# Antibody Fv design against an XRE family transcriptional regulator

The target was an XRE family transcriptional regulator from Eubacteriales, possibly a single domain of it.

Target (residues written without a prefix): MREKKAINIEIGERVKAAREQADITQEQLAERIDVSTQYVSDLERGVVGISVPTLKNLCVALGISSDRILFGQAQGGSMPALTDKCRVLSPSQSAMLADIIDSFIQAILSERQKQEP

Starting Fv (heavy chain H:, light chain L:, each numbered sequentially): VH: EVQLQESGPSLVKPSQTLSLTCSVTGDSDDYGLSSWIRKFPGNKLEYMGYIADKDRSSYHPSLKSRISITRDTSKNQYYLQLNSVTTEDTATYYCARSMQLYWGQGTSVTVSS VL: DIVLTQSPATLSVTPGDSVSLSCRASQSILIFLHWYQQKSHESPRLLIKYASIRESGIPSRFSGSGSGTDFTLSINSVETEDFGMYFCQQSFGTPRTFGGGTKLEIK

A model of the two together, with the target as the first chain:
Amino acid sequence: MREKKAINIEIGERVKAAREQADITQEQLAERIDVSTQYVSDLERGVVGISVPTLKNLCVALGISSDRILFGQAQGGSMPALTDKCRVLSPSQSAMLADIIDSFIQAILSERQKQEP
Amino acid sequence: EVQLQESGPSLVKPSQTLSLTCSVTGDSDDYGLSSWIRKFPGNKLEYMGYIADKDRSSYHPSLKSRISITRDTSKNQYYLQLNSVTTEDTATYYCARSMQLYWGQGTSVTVSS
Amino acid sequence: DIVLTQSPATLSVTPGDSVSLSCRASQSILIFLHWYQQKSHESPRLLIKYASIRESGIPSRFSGSGSGTDFTLSINSVETEDFGMYFCQQSFGTPRTFGGGTKLEIK
Repeated sequence: MREKKAINIEIGERVKAAREQADITQEQLAERIDVSTQYVSDLERGVVGISVPTLKNLCVALGISSDRILFGQAQGGSMPALTDKCRVLSPSQSAMLADIIDSFIQAILSERQKQEP
Repeated sequence: EVQLQESGPSLVKPSQTLSLTCSVTGDSDDYGLSSWIRKFPGNKLEYMGYIADKDRSSYHPSLKSRISITRDTSKNQYYLQLNSVTTEDTATYYCARSMQLYWGQGTSVTVSS
Repeated sequence: DIVLTQSPATLSVTPGDSVSLSCRASQSILIFLHWYQQKSHESPRLLIKYASIRESGIPSRFSGSGSGTDFTLSINSVETEDFGMYFCQQSFGTPRTFGGGTKLEIK
């Protein structure tokens, strides 16, 4: 049995879509993830698979979740989208945001306690 | 596991061509970039260029007129050729695969009369 | 060319100290900055890629941070094996360039 590379085709299409949404060329992506332009072309066409190390580099370079590439999750409902917004923060800003989030959650939990019978 | 080793002359006269070989053993990624990097006296590093699959090369603009990076896949080797060297080309030369952690041990080349 | 300026040029510390090494880019390079260590008589070793991602096998005392133009390599509780040169390298623009290095030495 010859398993057509159905997963490679699916991943390749998602890689192409993500790259085009980022408005960069195959050559620019290749440079940023440290592979040849031919590899990016072959990957996008589903001719080759993607290794885990290359997938990690690709997701970092495009600023996207691996779920978007592996499973096609184009819309993050709540938490993935929030995590993406935080990517621009410095470590000190991230720590500050964490304190804000803690305070907000405590306020929500305190409000829930007042509303329970 | 992948290992890289540079070989070539340690002394080259000005105006001559520097020729170095990188020998690769172990598994190698056909889609990775095969690069040359040099370290000048004073610890300054320069990315010289690479050769990719299908023998496509990319070079540092300041070296473009006199550098050539080529490959012989049957020998698992790739090569640096630097023409018209001067004393400013004195450096330790490394081969590296930039996707990988793998660097050669480096080879010291002195350009002197 | 994108210039990477590393500071300080030399950092003298006692084992056990925690330190930060700076790399500043002449223009935004987003996250496309990588950190290498080079000990005496050894080849460079990749520590951190894409500003903050520790390479497999690198001790957790090494961490990287920053984006845009300002980047930091932090070493929590320096060990004697950590002394040597540290270089940043950008892969955002062509040509790829390295910083001038920071020498980490024993006080």

All structures and binding outcomes here came from computation, not from experiment.

Mutant 1. H:Tyr31→Asp, H:Leu33→Val and L:Tyr50→His changed three loop residues. H:Tyr31 had packed against Tyr39 and Val48, with a backbone hydrogen bond to Ser36, and H:Leu33 against Asp34 and Val35. L:Tyr50 had hydrogen-bonded to the Arg32 backbone and touched Asn57 and Val60. Predicted binding was reduced relative to the start. No reliable pose emerged, and the smaller side chains may have sacrificed packing.

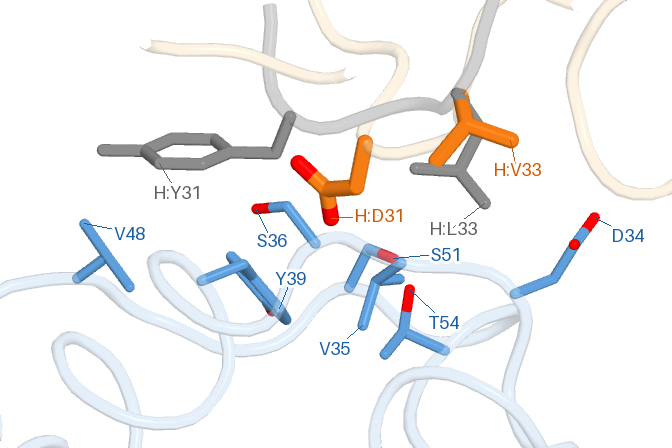
H:Tyr31→Asp and H:Leu33→Val overlaid on the earlier pose near Asp34, Val35 and Tyr39, with old side chains gray, new ones orange and target residues blue. Dashes in these pictures mark polar contacts in a single prediction; the text counts only contacts that most of the models share.

Mutant 2. L:Arg96→Leu replaced a CDR-L3 residue that formed salt bridges with Glu31 and Asp34 and hydrogen-bonded to the Glu31 backbone. It scored below the start. The pose was uncertain, but leucine cannot pair with carboxylates, so this acidic patch probably needs the positive charge.

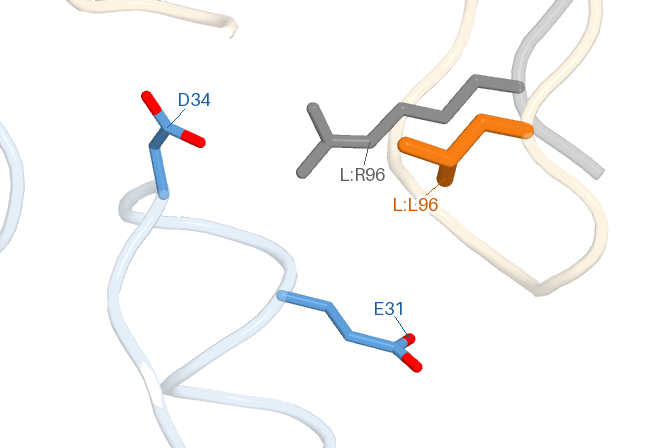
L:Arg96→Leu beside Glu31 and Asp34.

Mutant 3. L:Ser91→Ala removed a CDR-L3 hydroxyl from a residue that only grazed Glu31 and Arg32. Predicted binding improved, making this the best design so far. Alanine touched the same pair just as lightly, so the contacts did not explain the gain.

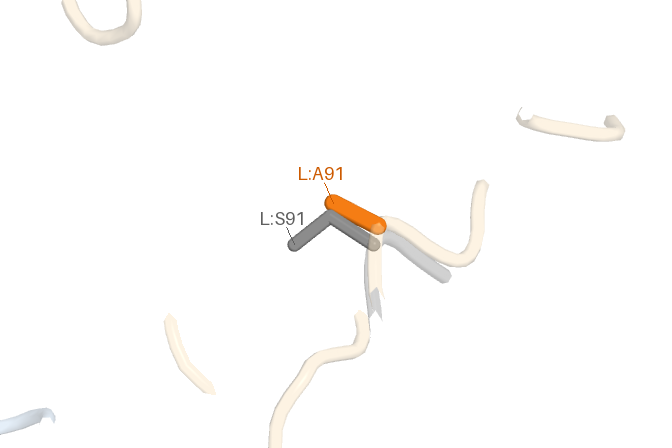
L:Ser91→Ala, with no target residue near enough to draw.

Mutant 4. H:Ala52→His and H:Asp53→Asn altered CDR-H2 residues that respectively packed against and hydrogen-bonded to Ser36. H:Met99→Trp replaced a residue lying against Ile33 and Asp34, its backbone bonded to Asp34. The mutant scored far below mutant 3 and could not be placed reliably. The two bulky rings may have crowded the target loop.

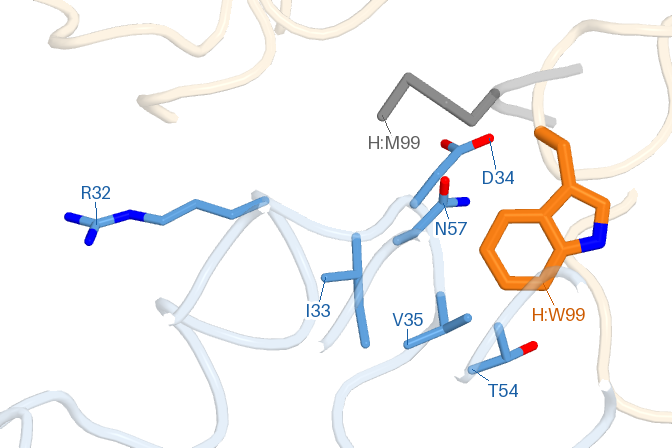
H:Met99→Trp near Ile33, Asp34 and Val35.

Mutant 5. L:Phe32→Asn replaced a ring resting on Arg32 and Ala61, and L:Ile53→Val shortened a side chain on Val60. Predicted binding was greatly reduced. The pose was unresolved, though both swaps plausibly withdrew nonpolar cover from the target's helices.

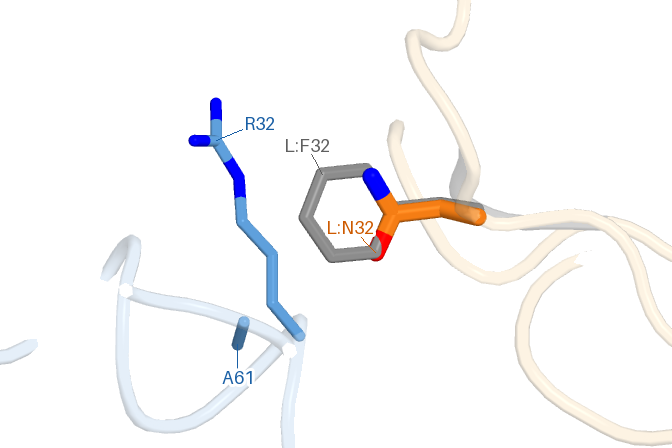
L:Phe32→Asn overlaid on the earlier pose, with Arg32 and Ala61.

Mutant 6. L:Lys49→Glu reversed the charge of a framework residue hydrogen-bonded to Asn57, while L:Tyr50→His changed its neighbor on Arg32, Asn57 and Val60. The pair was expected to hurt binding badly. No dependable pose was found, but disturbing both partners of Asn57 may have been costly.

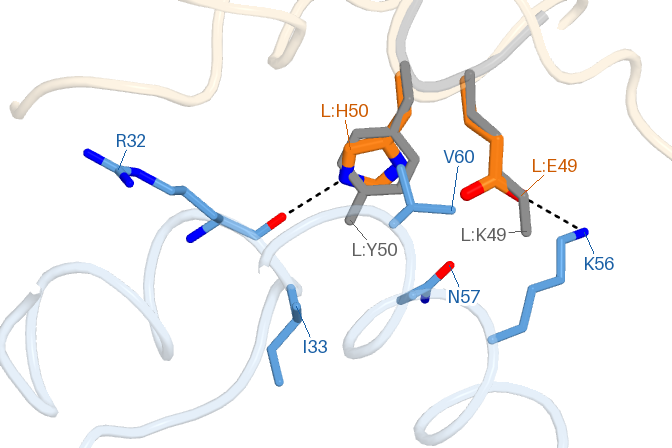
L:Tyr50→His and L:Lys49→Glu near Arg32, Lys56, Asn57 and Val60.

Mutant 7. H:Leu33→Met and H:Ser98→Tyr changed residues at Asp34, which the serine only brushed. L:Tyr50→Glu and L:Phe92→Trp changed two rings that contacted Arg32. This mutant scored far below the best design so far. With four swaps and an uncertain pose, no single cause could be identified.

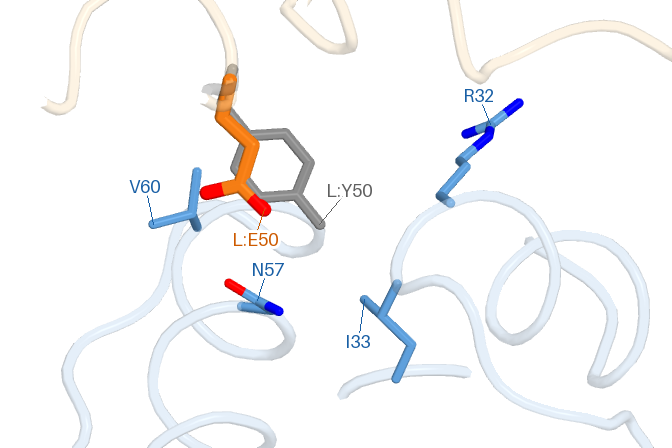
L:Tyr50→Glu overlaid on the earlier pose near Arg32, Asn57 and Val60.

Mutant 8. H:Ser98→Arg and L:Thr94→Pro replaced residues in marginal contact with Asp34 and Glu31, respectively. Predicted binding improved, and both were carried forward. Proline packed against Glu31, while arginine only skimmed Asp34 and Pro53. H:Ala52 lost its packing on Ser36, as did H:Lys54 on Gln38. Proline may have stiffened CDR-L3, or the added positive charge may have suited the acidic patch.

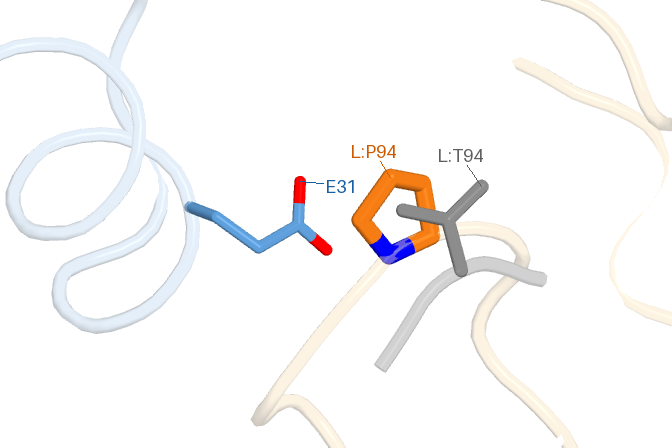
L:Thr94→Pro beside Glu31.

Mutant 9. H:Tyr31→His changed the ring on Tyr39 and Val48, and H:Lys54→Asp reversed a positive charge near Arg2. They came with H:Leu101→Ala, which had no steady contact, and L:Gly93→Thr, at the fringe of Glu31. The mutant scored above mutant 8 and became the best design so far. H:His31 retained Tyr39, H:Asp54 packed against Gln38, and the other two made no lasting contact. H:Asp53 also no longer lay close to Asp42, so relief of two like-charge repulsions may have helped.

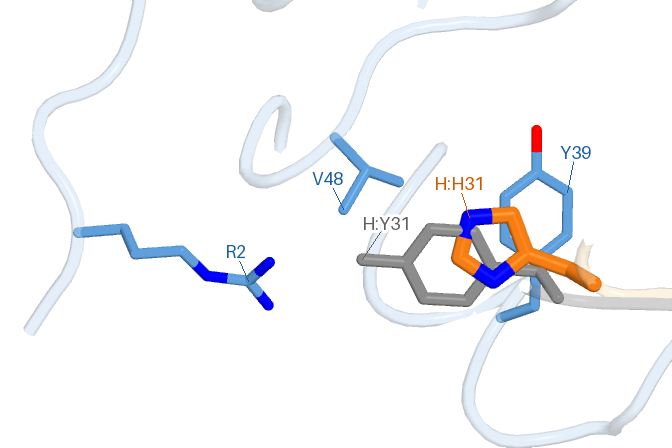
H:Tyr31→His with Arg2, Tyr39 and Val48.

Mutant 10. H:Tyr50→Lys replaced a residue grazing Glu31, L:Phe32→Ile the ring on Arg32 and Ala61, and L:Tyr50→Phe the hydrogen-bond donor to the Arg32 backbone. Predicted binding was sharply reduced. Lysine gained a salt bridge with Glu31, isoleucine kept both contacts, and phenylalanine packed against Asn57, Val60 and Ala61 without the hydrogen bond. Losing that bond or the ring at L:32 may have outweighed the new charge pair.

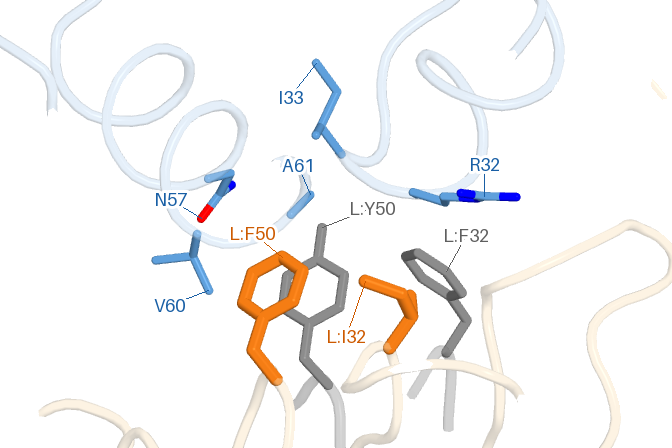
L:Tyr50→Phe and L:Phe32→Ile near Arg32, Asn57, Val60 and Ala61.

Mutant 11. H:Gly32→Val added a side chain at the edge of Asp34, and H:Arg56→Lys changed a residue with no steady contact. Predicted binding was essentially unchanged, and mutant 9 stayed in place. Valine brushed Asp34 and Val35, and lysine remained free. H:His31 gained packing on Val35 and H:Tyr50 a hydrogen bond to Glu31, without evident benefit.

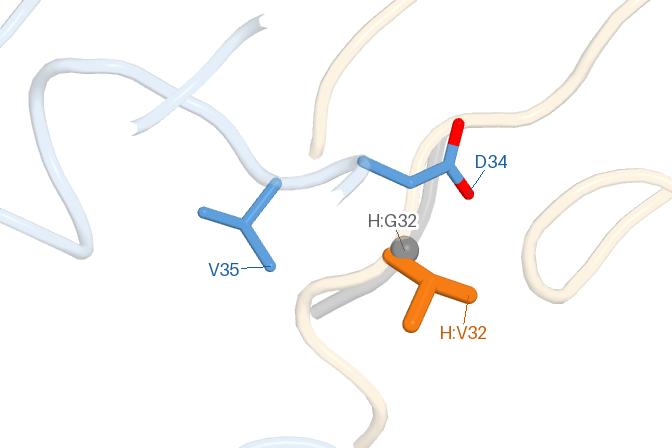
H:Gly32→Val beside Asp34 and Val35.

Mutant 12. H:Ala52→Pro, L:Ile31→Val and L:Pro94→Leu altered residues packed against Ser36, Val60 and Glu31, respectively. The mutant scored below the best design so far. Proline and leucine preserved their contacts and H:Tyr50 engaged Glu31, but valine scarcely reached Val60. Thinner packing there, or altered loop shapes from the proline changes, could explain the drop.

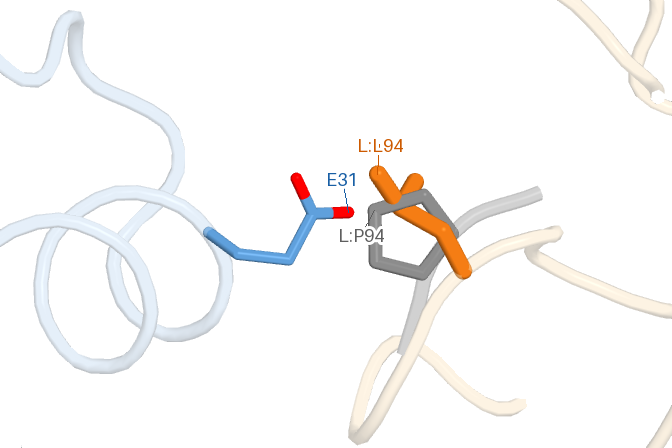
L:Pro94→Leu beside Glu31.

Mutant 13. H:Gly32→Val, next to Asp34, was paired with H:Asp53→Asn, at a hydrogen bond to Ser36. Predicted binding stayed about level, and neither was kept. Valine again brushed Asp34 and Val35, and H:His31 reached Val35. Asparagine preserved the Ser36 bond, suggesting that it needs a polar partner but not a charge.

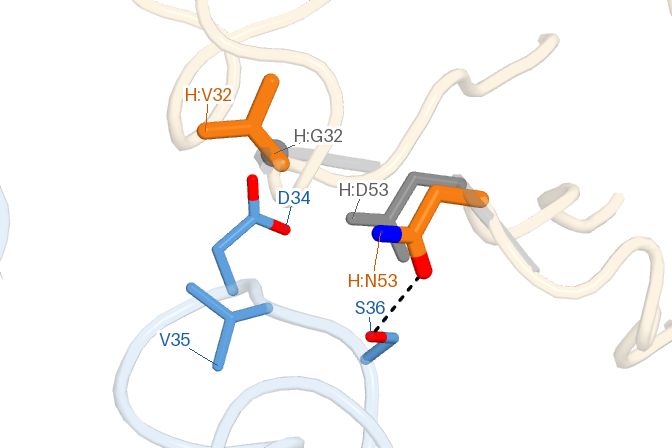
H:Asp53→Asn and H:Gly32→Val with Asp34, Val35 and Ser36.

Mutant 14. H:Asp29→Glu lengthened a CDR-H1 residue with no steady contact, while H:Gly32→Val and H:Gln100→Gly changed two that grazed Asp34. Predicted binding improved, giving a new best design so far. Glutamate hydrogen-bonded to Ser51, valine made its usual light contacts, and glycine made no steady one. H:His31 gained Val35 packing and a hydrogen bond to Thr54, H:Tyr50 bonded to Glu31, and L:Ile53 left Val60. Since the valine had brought no gain in mutants 11 and 13, the Ser51 and Thr54 bonds or a more flexible CDR-H3 were likelier causes.

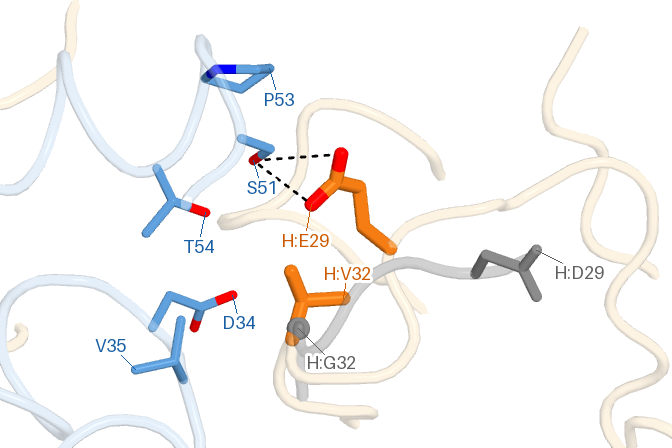
H:Asp29→Glu and H:Gly32→Val near Asp34, Val35, Ser51 and Thr54.

Mutant 15. H:Val32→His changed a light contact with Asp34 and Val35, H:Arg56→Lys a free residue, and H:Met99→Leu one packed against Asp34. The mutant scored about level with mutant 14, which was retained. Histidine additionally grazed Thr54, and lysine stayed free. Leucine kept both the packing and the backbone bond to Asp34, probably because it resembles methionine in size and nonpolar character.

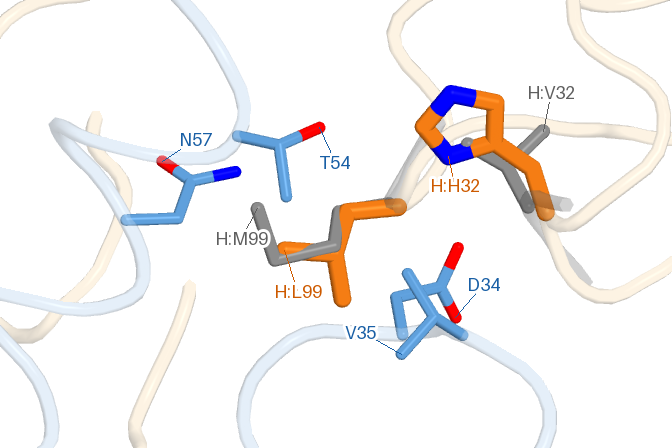
H:Met99→Leu and H:Val32→His near Asp34, Val35, Thr54 and Asn57.

Mutant 16. H:Glu29→Leu and H:His31→Asn replaced the hydrogen-bond partners of Ser51 and Thr54, while L:Phe32→Asn and L:Tyr50→Met replaced two rings at Arg32. Together they were expected to hurt binding severely. Leucine lost contact, H:Asn31 kept only Tyr39, L:Asn32 kept only Arg32, and methionine touched just Val60 and Ala61. The lost hydrogen bonds probably outweighed new packing by H:Met99 on Ile33 and L:Ile53 on Val60.

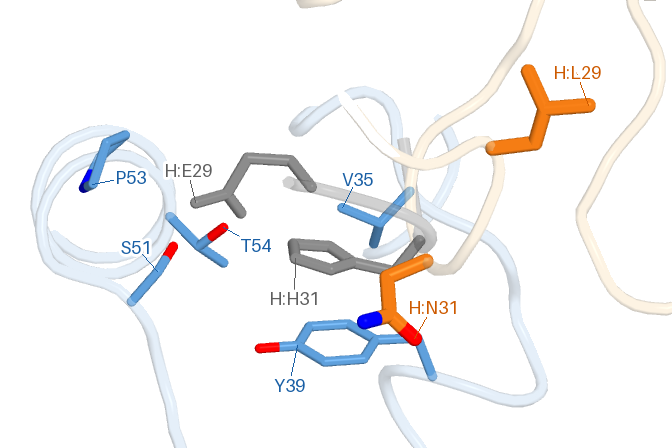
H:His31→Asn and H:Glu29→Leu near Val35, Tyr39, Ser51 and Thr54.

Mutant 17. H:Asp54→Asn changed a residue packed against Gln38, alongside H:Arg56→Lys, H:Ser57→Thr and L:Leu30→Gly at positions without steady contacts. Predicted binding was about the same, and the swaps were not adopted. Asparagine only skimmed Ser36 and Gln38 and the others stayed clear, suggesting that the Gln38 contact mattered little.

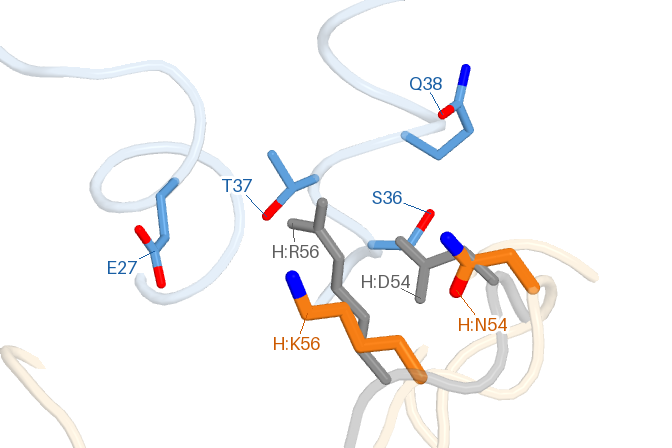
H:Asp54→Asn and H:Arg56→Lys near Glu27, Ser36 and Gln38.

Mutant 18. H:Leu33→Ile changed a residue on Asp34 and Val35, while L:Tyr50→Asp and L:Phe92→Pro replaced two that hydrogen-bonded to Arg32. The mutant scored far below the best design so far. Isoleucine kept its contacts, but aspartate touched only Val60, and proline, which lacks a backbone NH, packed against Glu31 and Arg32 without bonding. L:Ile31 also left Val60, and L:Pro94 left Glu31. Losing both bonds to Arg32 was a likely cause.

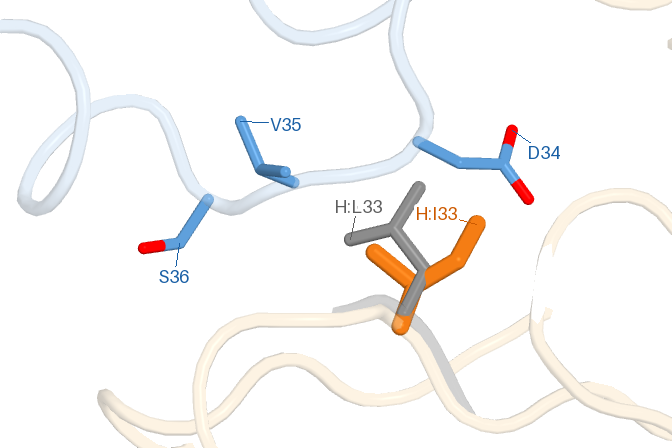
H:Leu33→Ile beside Asp34, Val35 and Ser36.

Mutant 14 was the best overall and scored far above the start, with a confidently modelled interface. It combined the swaps of mutants 3, 8, 9 and 14.

Final Fv: VH: EVQLQESGPSLVKPSQTLSLTCSVTGDSEDHVLSSWIRKFPGNKLEYMGYIADDDRSSYHPSLKSRISITRDTSKNQYYLQLNSVTTEDTATYYCARRMGAYWGQGTSVTVSS VL: DIVLTQSPATLSVTPGDSVSLSCRASQSILIFLHWYQQKSHESPRLLIKYASIRESGIPSRFSGSGSGTDFTLSINSVETEDFGMYFCQQAFTPPRTFGGGTKLEIK

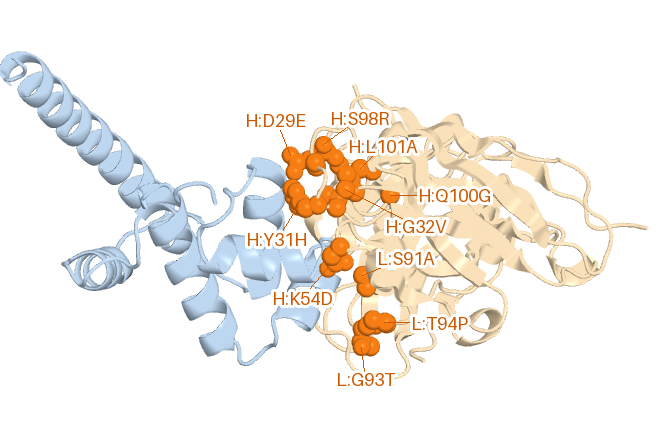
The final complex, with the target pale blue, the binder pale orange and side chains that differ from the start as orange spheres.

The predictions favored a positive side chain at L:96, facing Glu31 and Asp34, the clearest requirement shown by a lone swap. They also favored keeping the light-chain cluster over Arg32, Asn57, Val60 and Ala61: aromatic L:Phe32 and L:Phe92, nonpolar L:Ile31, and hydrogen-bonding L:Lys49 and L:Tyr50. Every mutant that replaced L:Tyr50 or L:Phe32 reduced predicted binding, though always alongside other swaps.

Along the loop from Asp34 to Ser36, the models favored medium nonpolar side chains at H:33 and H:99, intact backbone hydrogen bonds, a small residue at H:52 and a polar one at H:53. Glutamate at H:29 and histidine at H:31 extended the bonding to Ser51 and Thr54, and L:Ala91 and L:Pro94 accompanied predicted gains. H:32, H:56, H:57 and L:30 appeared tolerant. The changes to avoid, on these predictions, were bulky rings against the target loop, a positive charge near Arg2, and any swap that gave up the hydrogen bonds to Arg32.